# Mutating a minibinder against a nuclear transport factor 2 family protein

Target, a nuclear transport factor 2 family protein from Hyphomicrobiales: MALRDIWADYESAWAQTDPNKRSDALRRTLDGTFVYVDPNIRTEGHEQLSQYIGELQKNIPGMRVITRSFAEHHGSCLVNWTLEDGQDNAVAAGVTCGECGANGLLLKASVFYGSPAS

Starting binder, 63 residues: MSELEELLRAARRVGREFRNNEFMRALYRYVIEDFEKNKNEDSPEGLEKIKRMLRFFFFIRSR

Modelled complex:
């Protein structure tokens, strides 16, 4: 499975409000040692990240992560995205650097938020 | 002081605490701007949105 496809499946977890389905999406795409880092939090493994996503969803009804561009090389990816609510309002935008292991599972996501030009 | 006034005061304090966190600022504007745009009275729904934002801020602070 290509890194772009693994990443898209991981991103789908950010829109999944059923905690069981969200955890399933995270487990099939993320290594058990997966590290997620953004300006708010650093999580390890699947369950801390699943909880964090759930907390964000409570504040952003219908939350979705929309990939705007995707580049990859040698198991790393650089992804520009927007975070939208269920009414297609942009809440935030940013860039993520992702790392994939030899087993085809993601090892790390490092997230930087940015403001779009007005 | 009303519950709404207490919640808005708390939200402003937490907003100042996270003023250098771009995402937290965006979330604050997203919740508070929506509340103000809808001319939010102290409806249960409007108050709950502010409470949820505050719980998220406290969740992040406790980490």
């Amino acid at each position: 499975m290509a890194l772009r496809d693994i990443w898209a499946d991981y991103e789908s977890a950010w829109a999944q409000t059923d905690p069981n389905k969200r955890s399933d999406a995270l487990r099939r795409t993320l290594d058990g040692t997966f590290v997620y880092v953004d300006p708010n939090i650093r999580t390890e493994g699947h369950e801390q990240l699943s909880q964090y996503i759930g907390e964000l969803q409570k504040n952003i009804p219908g939350m979705r992560v929309i990939t705007r561009s995707f580049a990859e090389h040698h198991g790393s990816c650089l992804v520009n995205w927007t975070l939208e609510d269920g009414q297609d309002n942009a809440v935030a935008a940013g860039v993520t650097c992702g790392e994939c292991g030899a087993n085809g599972l993601l090892l790390k996501a490092s997230v930087f938020y940015g403001s779009p030009a007005s | 002081m009303s519950e709404l006034e207490e919640l808005l005061r708390a939200a402003r304090r937490v907003g100042r605490e996270f003023r250098n966190n771009e995402f937290m600022r965006a979330l604050y504007r997203y919740v508070i701007e929506d509340f103000e745009k809808n001319k939010n009275e102290d409806s249960p729904e409007g108050l709950e949105k502010i409470k949820r934002m505050l719980r998220f801020f406290f969740f992040i602070r406790s980490r």

The site combines the target's helical Q48, Q51, Y52, E55, L56, K58 and N59 with strand residues I41, L83, V91, A92 and Y113 and loop residues P39, N40, I60, P61, D85 and G114. All structures and changes in binding here come from computation, not experiment. Each variant mutates the working design, the best binder so far, and is compared with it.

## R63I

Q: What happens when the binder's last residue becomes isoleucine?

A: R63I is predicted to be damaging. Like arginine, isoleucine lies against target I41. It also reaches target Q48, and binder F59 picks up target Y52. Added contacts do not explain the loss, though this loop position may prefer a polar side chain.

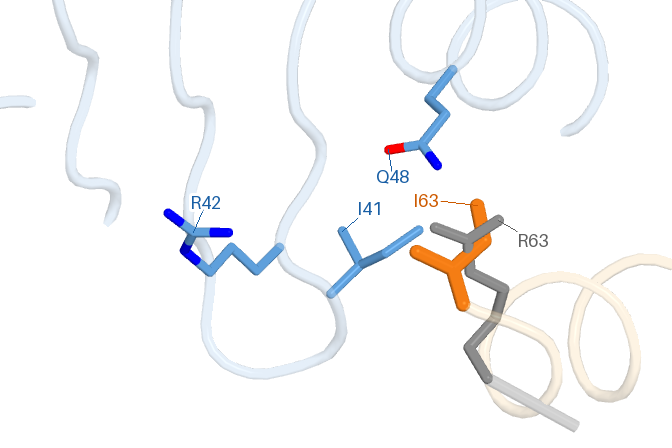
R63I near target I41, R42 and Q48, with the old side chain gray, the new one orange and target residues blue. Only one of the repeated predictions is pictured each time, with dashes for its possible hydrogen bonds; the text counts only contacts that most of the models share.

## F59N

Q: How does asparagine fare at position 59 in helix 3?

A: The prediction for F59N is damaging. Phenylalanine rests against target I41, Q51 and E55, whereas the variant cannot be placed reliably. A small amide probably cannot cover the same surface.

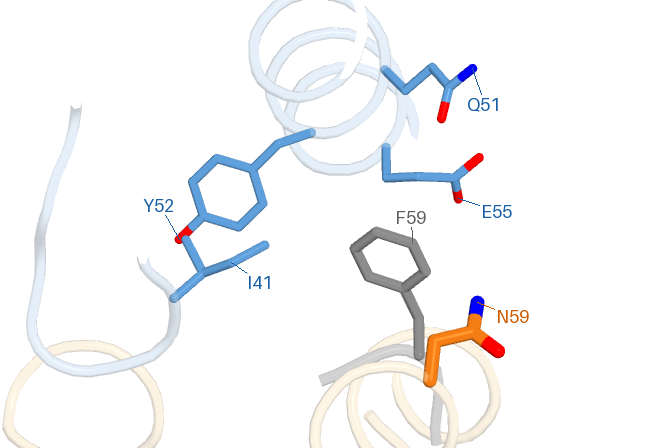
F59N with target I41, Q51, Y52 and E55.

## N21Y

Q: What does tyrosine do in the loop before helix 2?

A: N21Y is predicted to be severely damaging. The asparagine hydrogen-bonds to target N40, and with tyrosine no dependable binding arrangement emerges. A bulky ring may suit neither that bond nor the loop's shape.

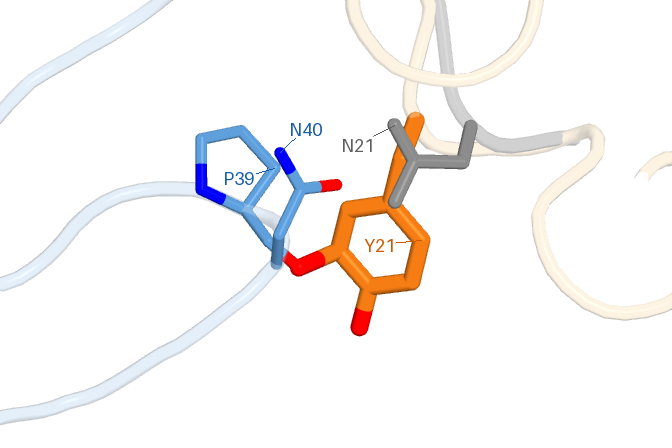
N21Y beside target P39 and N40.

## Y30F

Q: What follows from removing the hydroxyl of Y30 in helix 2?

A: Y30F proves highly damaging in the prediction. Tyrosine nestles against target I60, D85 and V91 and hydrogen-bonds to D85, while the variant's position is uncertain. Phenylalanine keeps the ring, so the lost bond is the likely cause.

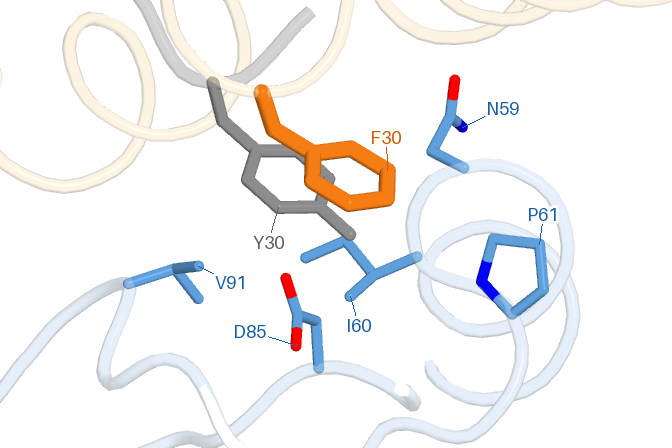
Y30F among target N59, I60, P61, D85 and V91.

## F23E

Q: How does glutamate compare with F23 in helix 2?

A: F23E is expected to be very damaging. The ring sits against target L56 and Y113, and without it the complex cannot be modelled with confidence. Burying a charge against these largely nonpolar side chains is probably costly.

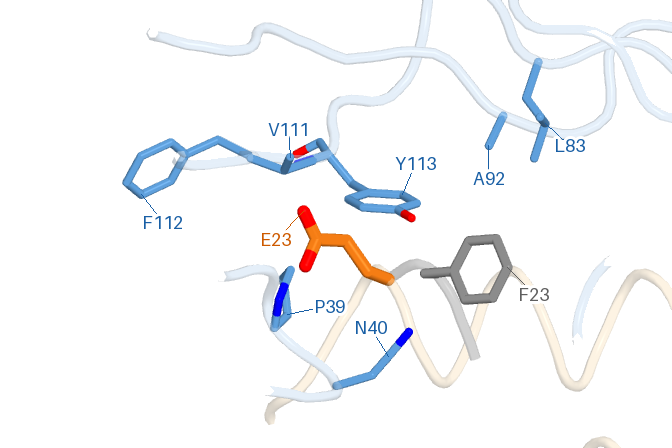
F23E, overlaid on the earlier design's pose, near target L83, A92 and Y113.

## E22K

Q: What does reversing the charge at position 22 do?

A: Severe damage is predicted for E22K. Glutamate, in helix 2, touches target Y113 and G114, and the lysine variant finds no reliable placement. Neither partner is charged, so the contacts offer no clear explanation. The starting binder remains the working design.

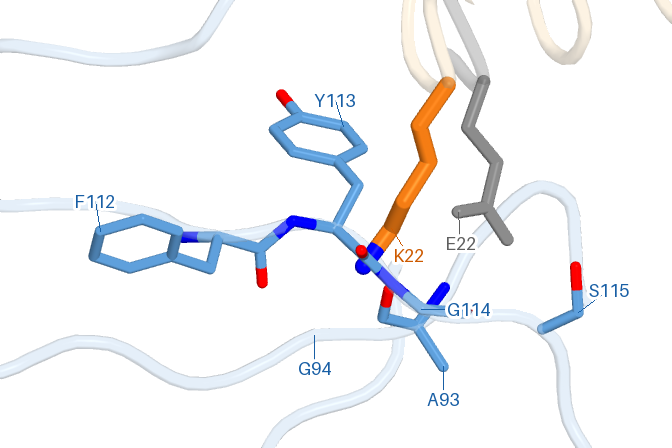
E22K, overlaid on the earlier design's pose, near target Y113, G114 and S115.

## M53F

Q: How does phenylalanine fare at position 53 in helix 3?

A: M53F is predicted to be advantageous and enters the working design. Both residues hydrogen-bond to target N59 through their backbone, but binder F59 now also meets target Y52. The new ring may help indirectly by settling helix 3.

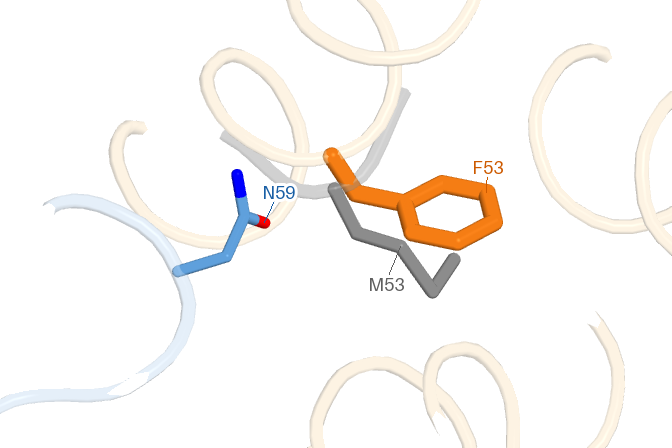
M53F beside target N59.

## S62A

Q: What happens with alanine near the end of helix 3?

A: S62A is predicted to be tolerated, with essentially no change, and is not kept. Neither residue makes lasting contact with the target, which fits the neutral result.

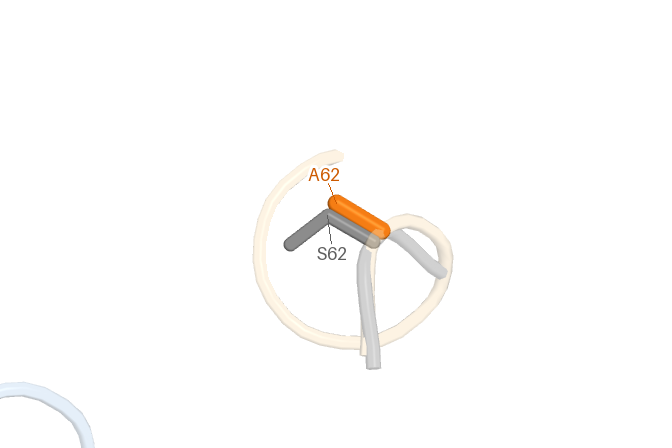
S62A, with no target residue close enough to draw.

## F59N with F53 present

Q: How does asparagine at position 59 fare in the updated design?

A: Here F59N is predicted to be severely damaging. Phenylalanine spans target I41, Q51, Y52 and E55, while asparagine only grazes E55. This supports the inference that the site needs the ring's broad nonpolar face.

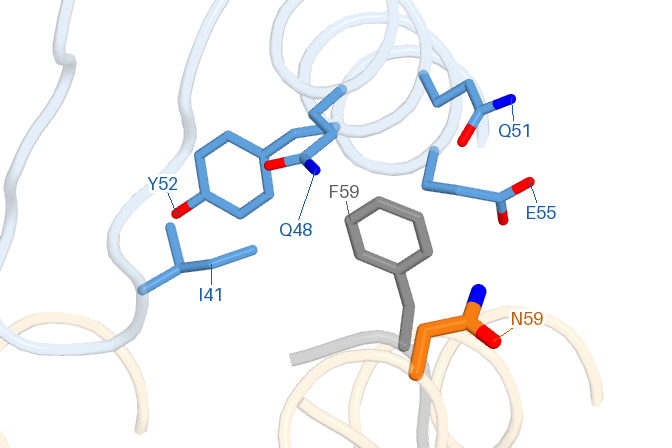
F59N with target I41, Q48, Q51, Y52 and E55.

## F53W

Q: What does a larger ring do at position 53?

A: F53W comes out as damaging in the prediction. The backbone bond to target N59 survives, and binder M24 gains contact with target N40. These contacts do not account for the decline, but tryptophan may exceed the room that phenylalanine fills.

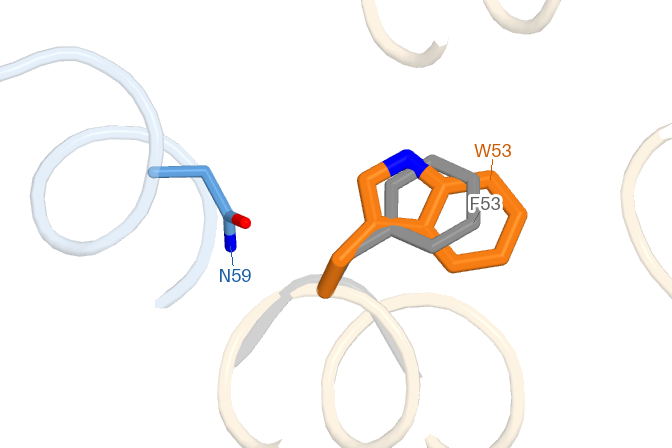
F53W beside target N59.

## F23L

Q: How does leucine compare with F23?

A: F23L is predicted to be damaging. In the working design the ring reaches target L56, A92 and Y113, and leucine loses A92. Binder A26 newly meets target V91 and binder L27 meets target L56, apparently without compensating. Size seems to matter here as well as nonpolar character.

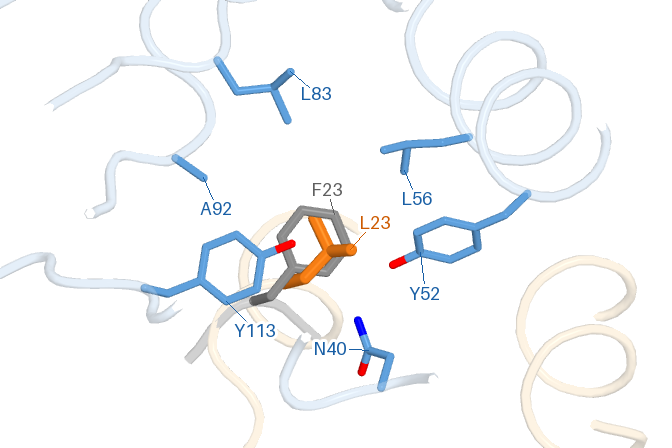
F23L among target N40, Y52, L56, L83, A92 and Y113.

## R52N

Q: What follows from asparagine at position 52 in helix 3?

A: The prediction for R52N is advantageous, and it joins M53F in the working design. Both residues lean against target K58 and hydrogen-bond through their backbone to target N59. With contacts unchanged, removing a positive charge beside the lysine is a plausible reason.

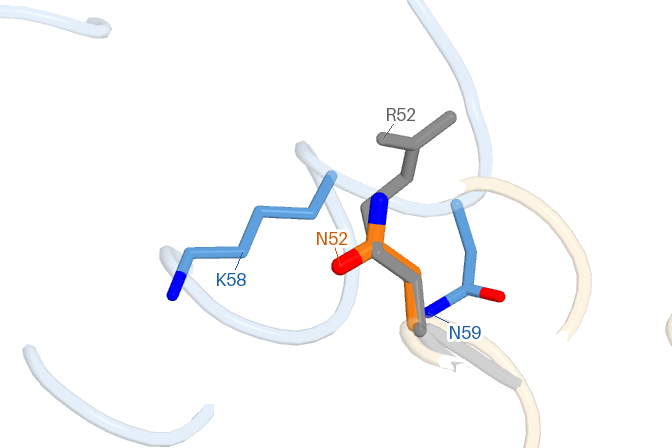
R52N beside target K58 and N59.

## F18M/R63Q

Q: What do methionine in helix 1 and glutamine at the binder's end do together?

A: F18M/R63Q is predicted to be advantageous, and both mutations are carried forward. Position 18 has no persistent target contact before or after. Q63 keeps arginine's contact with target I41 and adds a hydrogen bond to target Q48, while binder L27 gains target N59. Isoleucine could not form that side-chain bond, but neither mutation is tested alone, so the credit belongs to the pair.

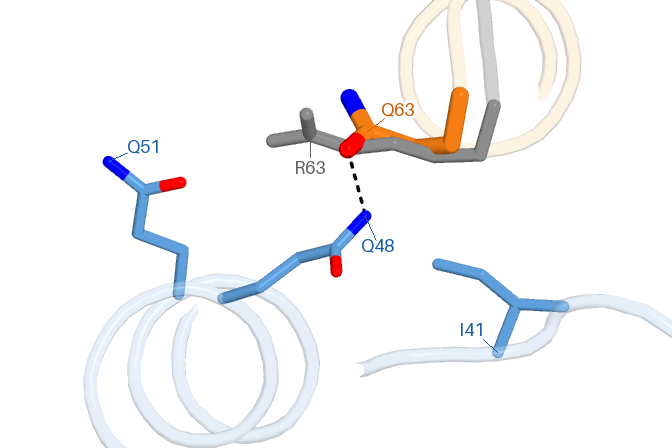
R63Q with target I41, Q48 and Q51.

## N21Q/F23L

Q: How does glutamine at position 21 combine with leucine at 23?

A: Together, N21Q/F23L is expected to be damaging. The longer amide trades the hydrogen bond to target N40 for contact with target P39. Leucine again loses target A92, while binder L27 gains target L56. F23L was already unfavorable alone, so the share due to N21Q is unclear.

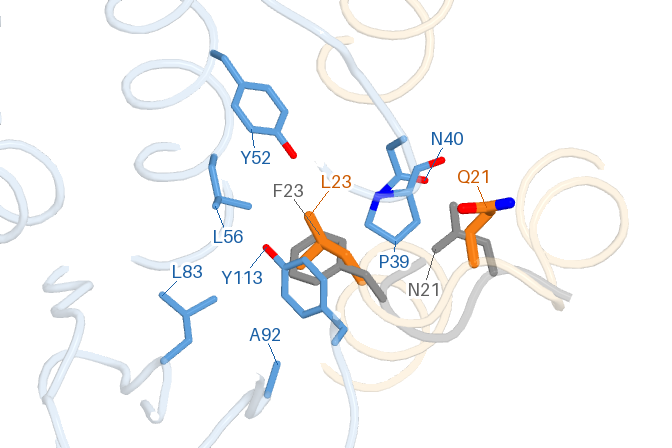
N21Q/F23L near target P39, N40, L56, A92 and Y113.

## E17L/F59Y

Q: What happens with leucine in helix 1 and tyrosine at position 59?

A: E17L/F59Y is predicted to be tolerated, leaving the outcome about level, and is not adopted. Neither residue at 17 holds a contact with the target. Y59 retains target Y52 and E55 but loses I41 and Q51. Binder F23, N52 and I60 also lose target A92, K58 and Y52, respectively. The thinner interface does not explain the even result. An aromatic ring may suffice at 59, or E17L may offset a cost.

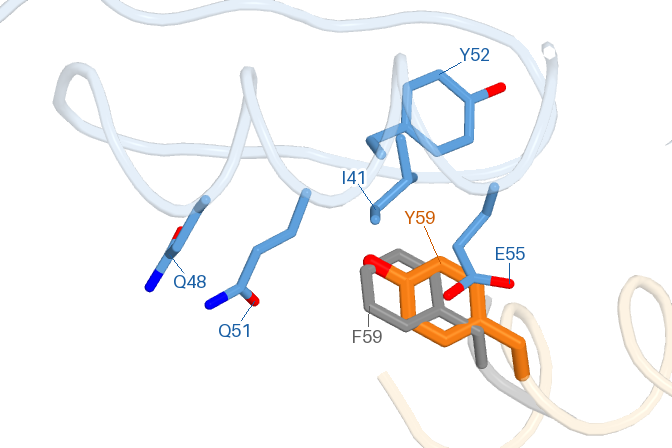
F59Y with target I41, Q48, Q51, Y52 and E55.

## D34Q

Q: How does glutamine fare at position 34 in helix 2?

A: D34Q is predicted to be severely damaging. Aspartate has no stable target contact, glutamine just brushes target D85 and N89, and binder Q63 loses its bond to target Q48. Such modest changes hardly explain so large a loss, which may be indirect.

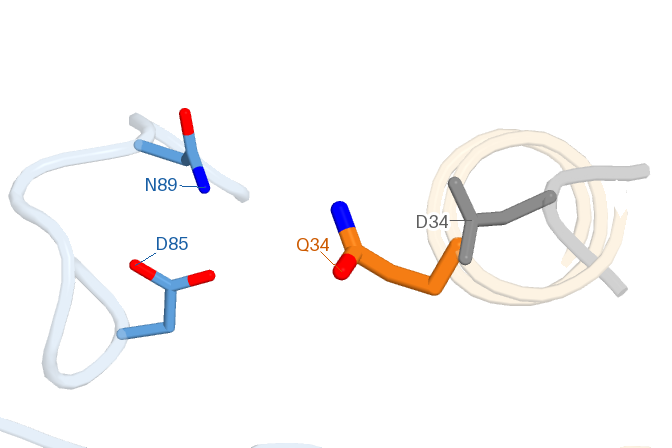
D34Q near target D85 and N89.

## The final design

The best design carries F18M/R52N/M53F/R63Q. It is predicted to be far better than the start, with a confidently modelled interface.

Final sequence: MSELEELLRAARRVGREMRNNEFMRALYRYVIEDFEKNKNEDSPEGLEKIKNFLRFFFFIRSQ

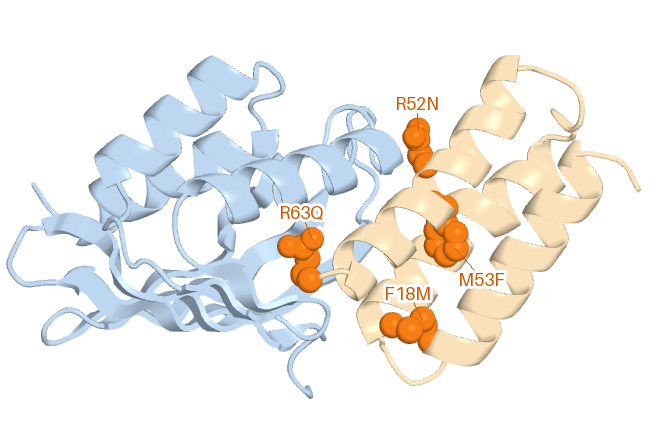
The final complex, with the target pale blue, the binder pale orange and side chains that differ from the start as orange spheres.

## What this target wants from a binder

The predictions favor an aromatic core: binder F23 against target L56, A92 and Y113, binder Y30 with its hydroxyl bonded to target D85, and binder F59 across target I41, Q51, Y52 and E55. Binder L27, F56 and I60 add nonpolar contact, though they were never varied.

Around this core, they favor neutral amides: N21 bonded to target N40, N52 beside target K58, and Q63 bonded to target Q48, the last supported only together with M18. At binder position 53, phenylalanine is preferred to methionine or tryptophan.

They argue against shrinking or charging binder F23, removing the Y30 hydroxyl, and placing asparagine at 59, tyrosine at 21 or isoleucine at 63. Binder E22 and D34 are also best retained, although neither holds a steady contact in the final interface.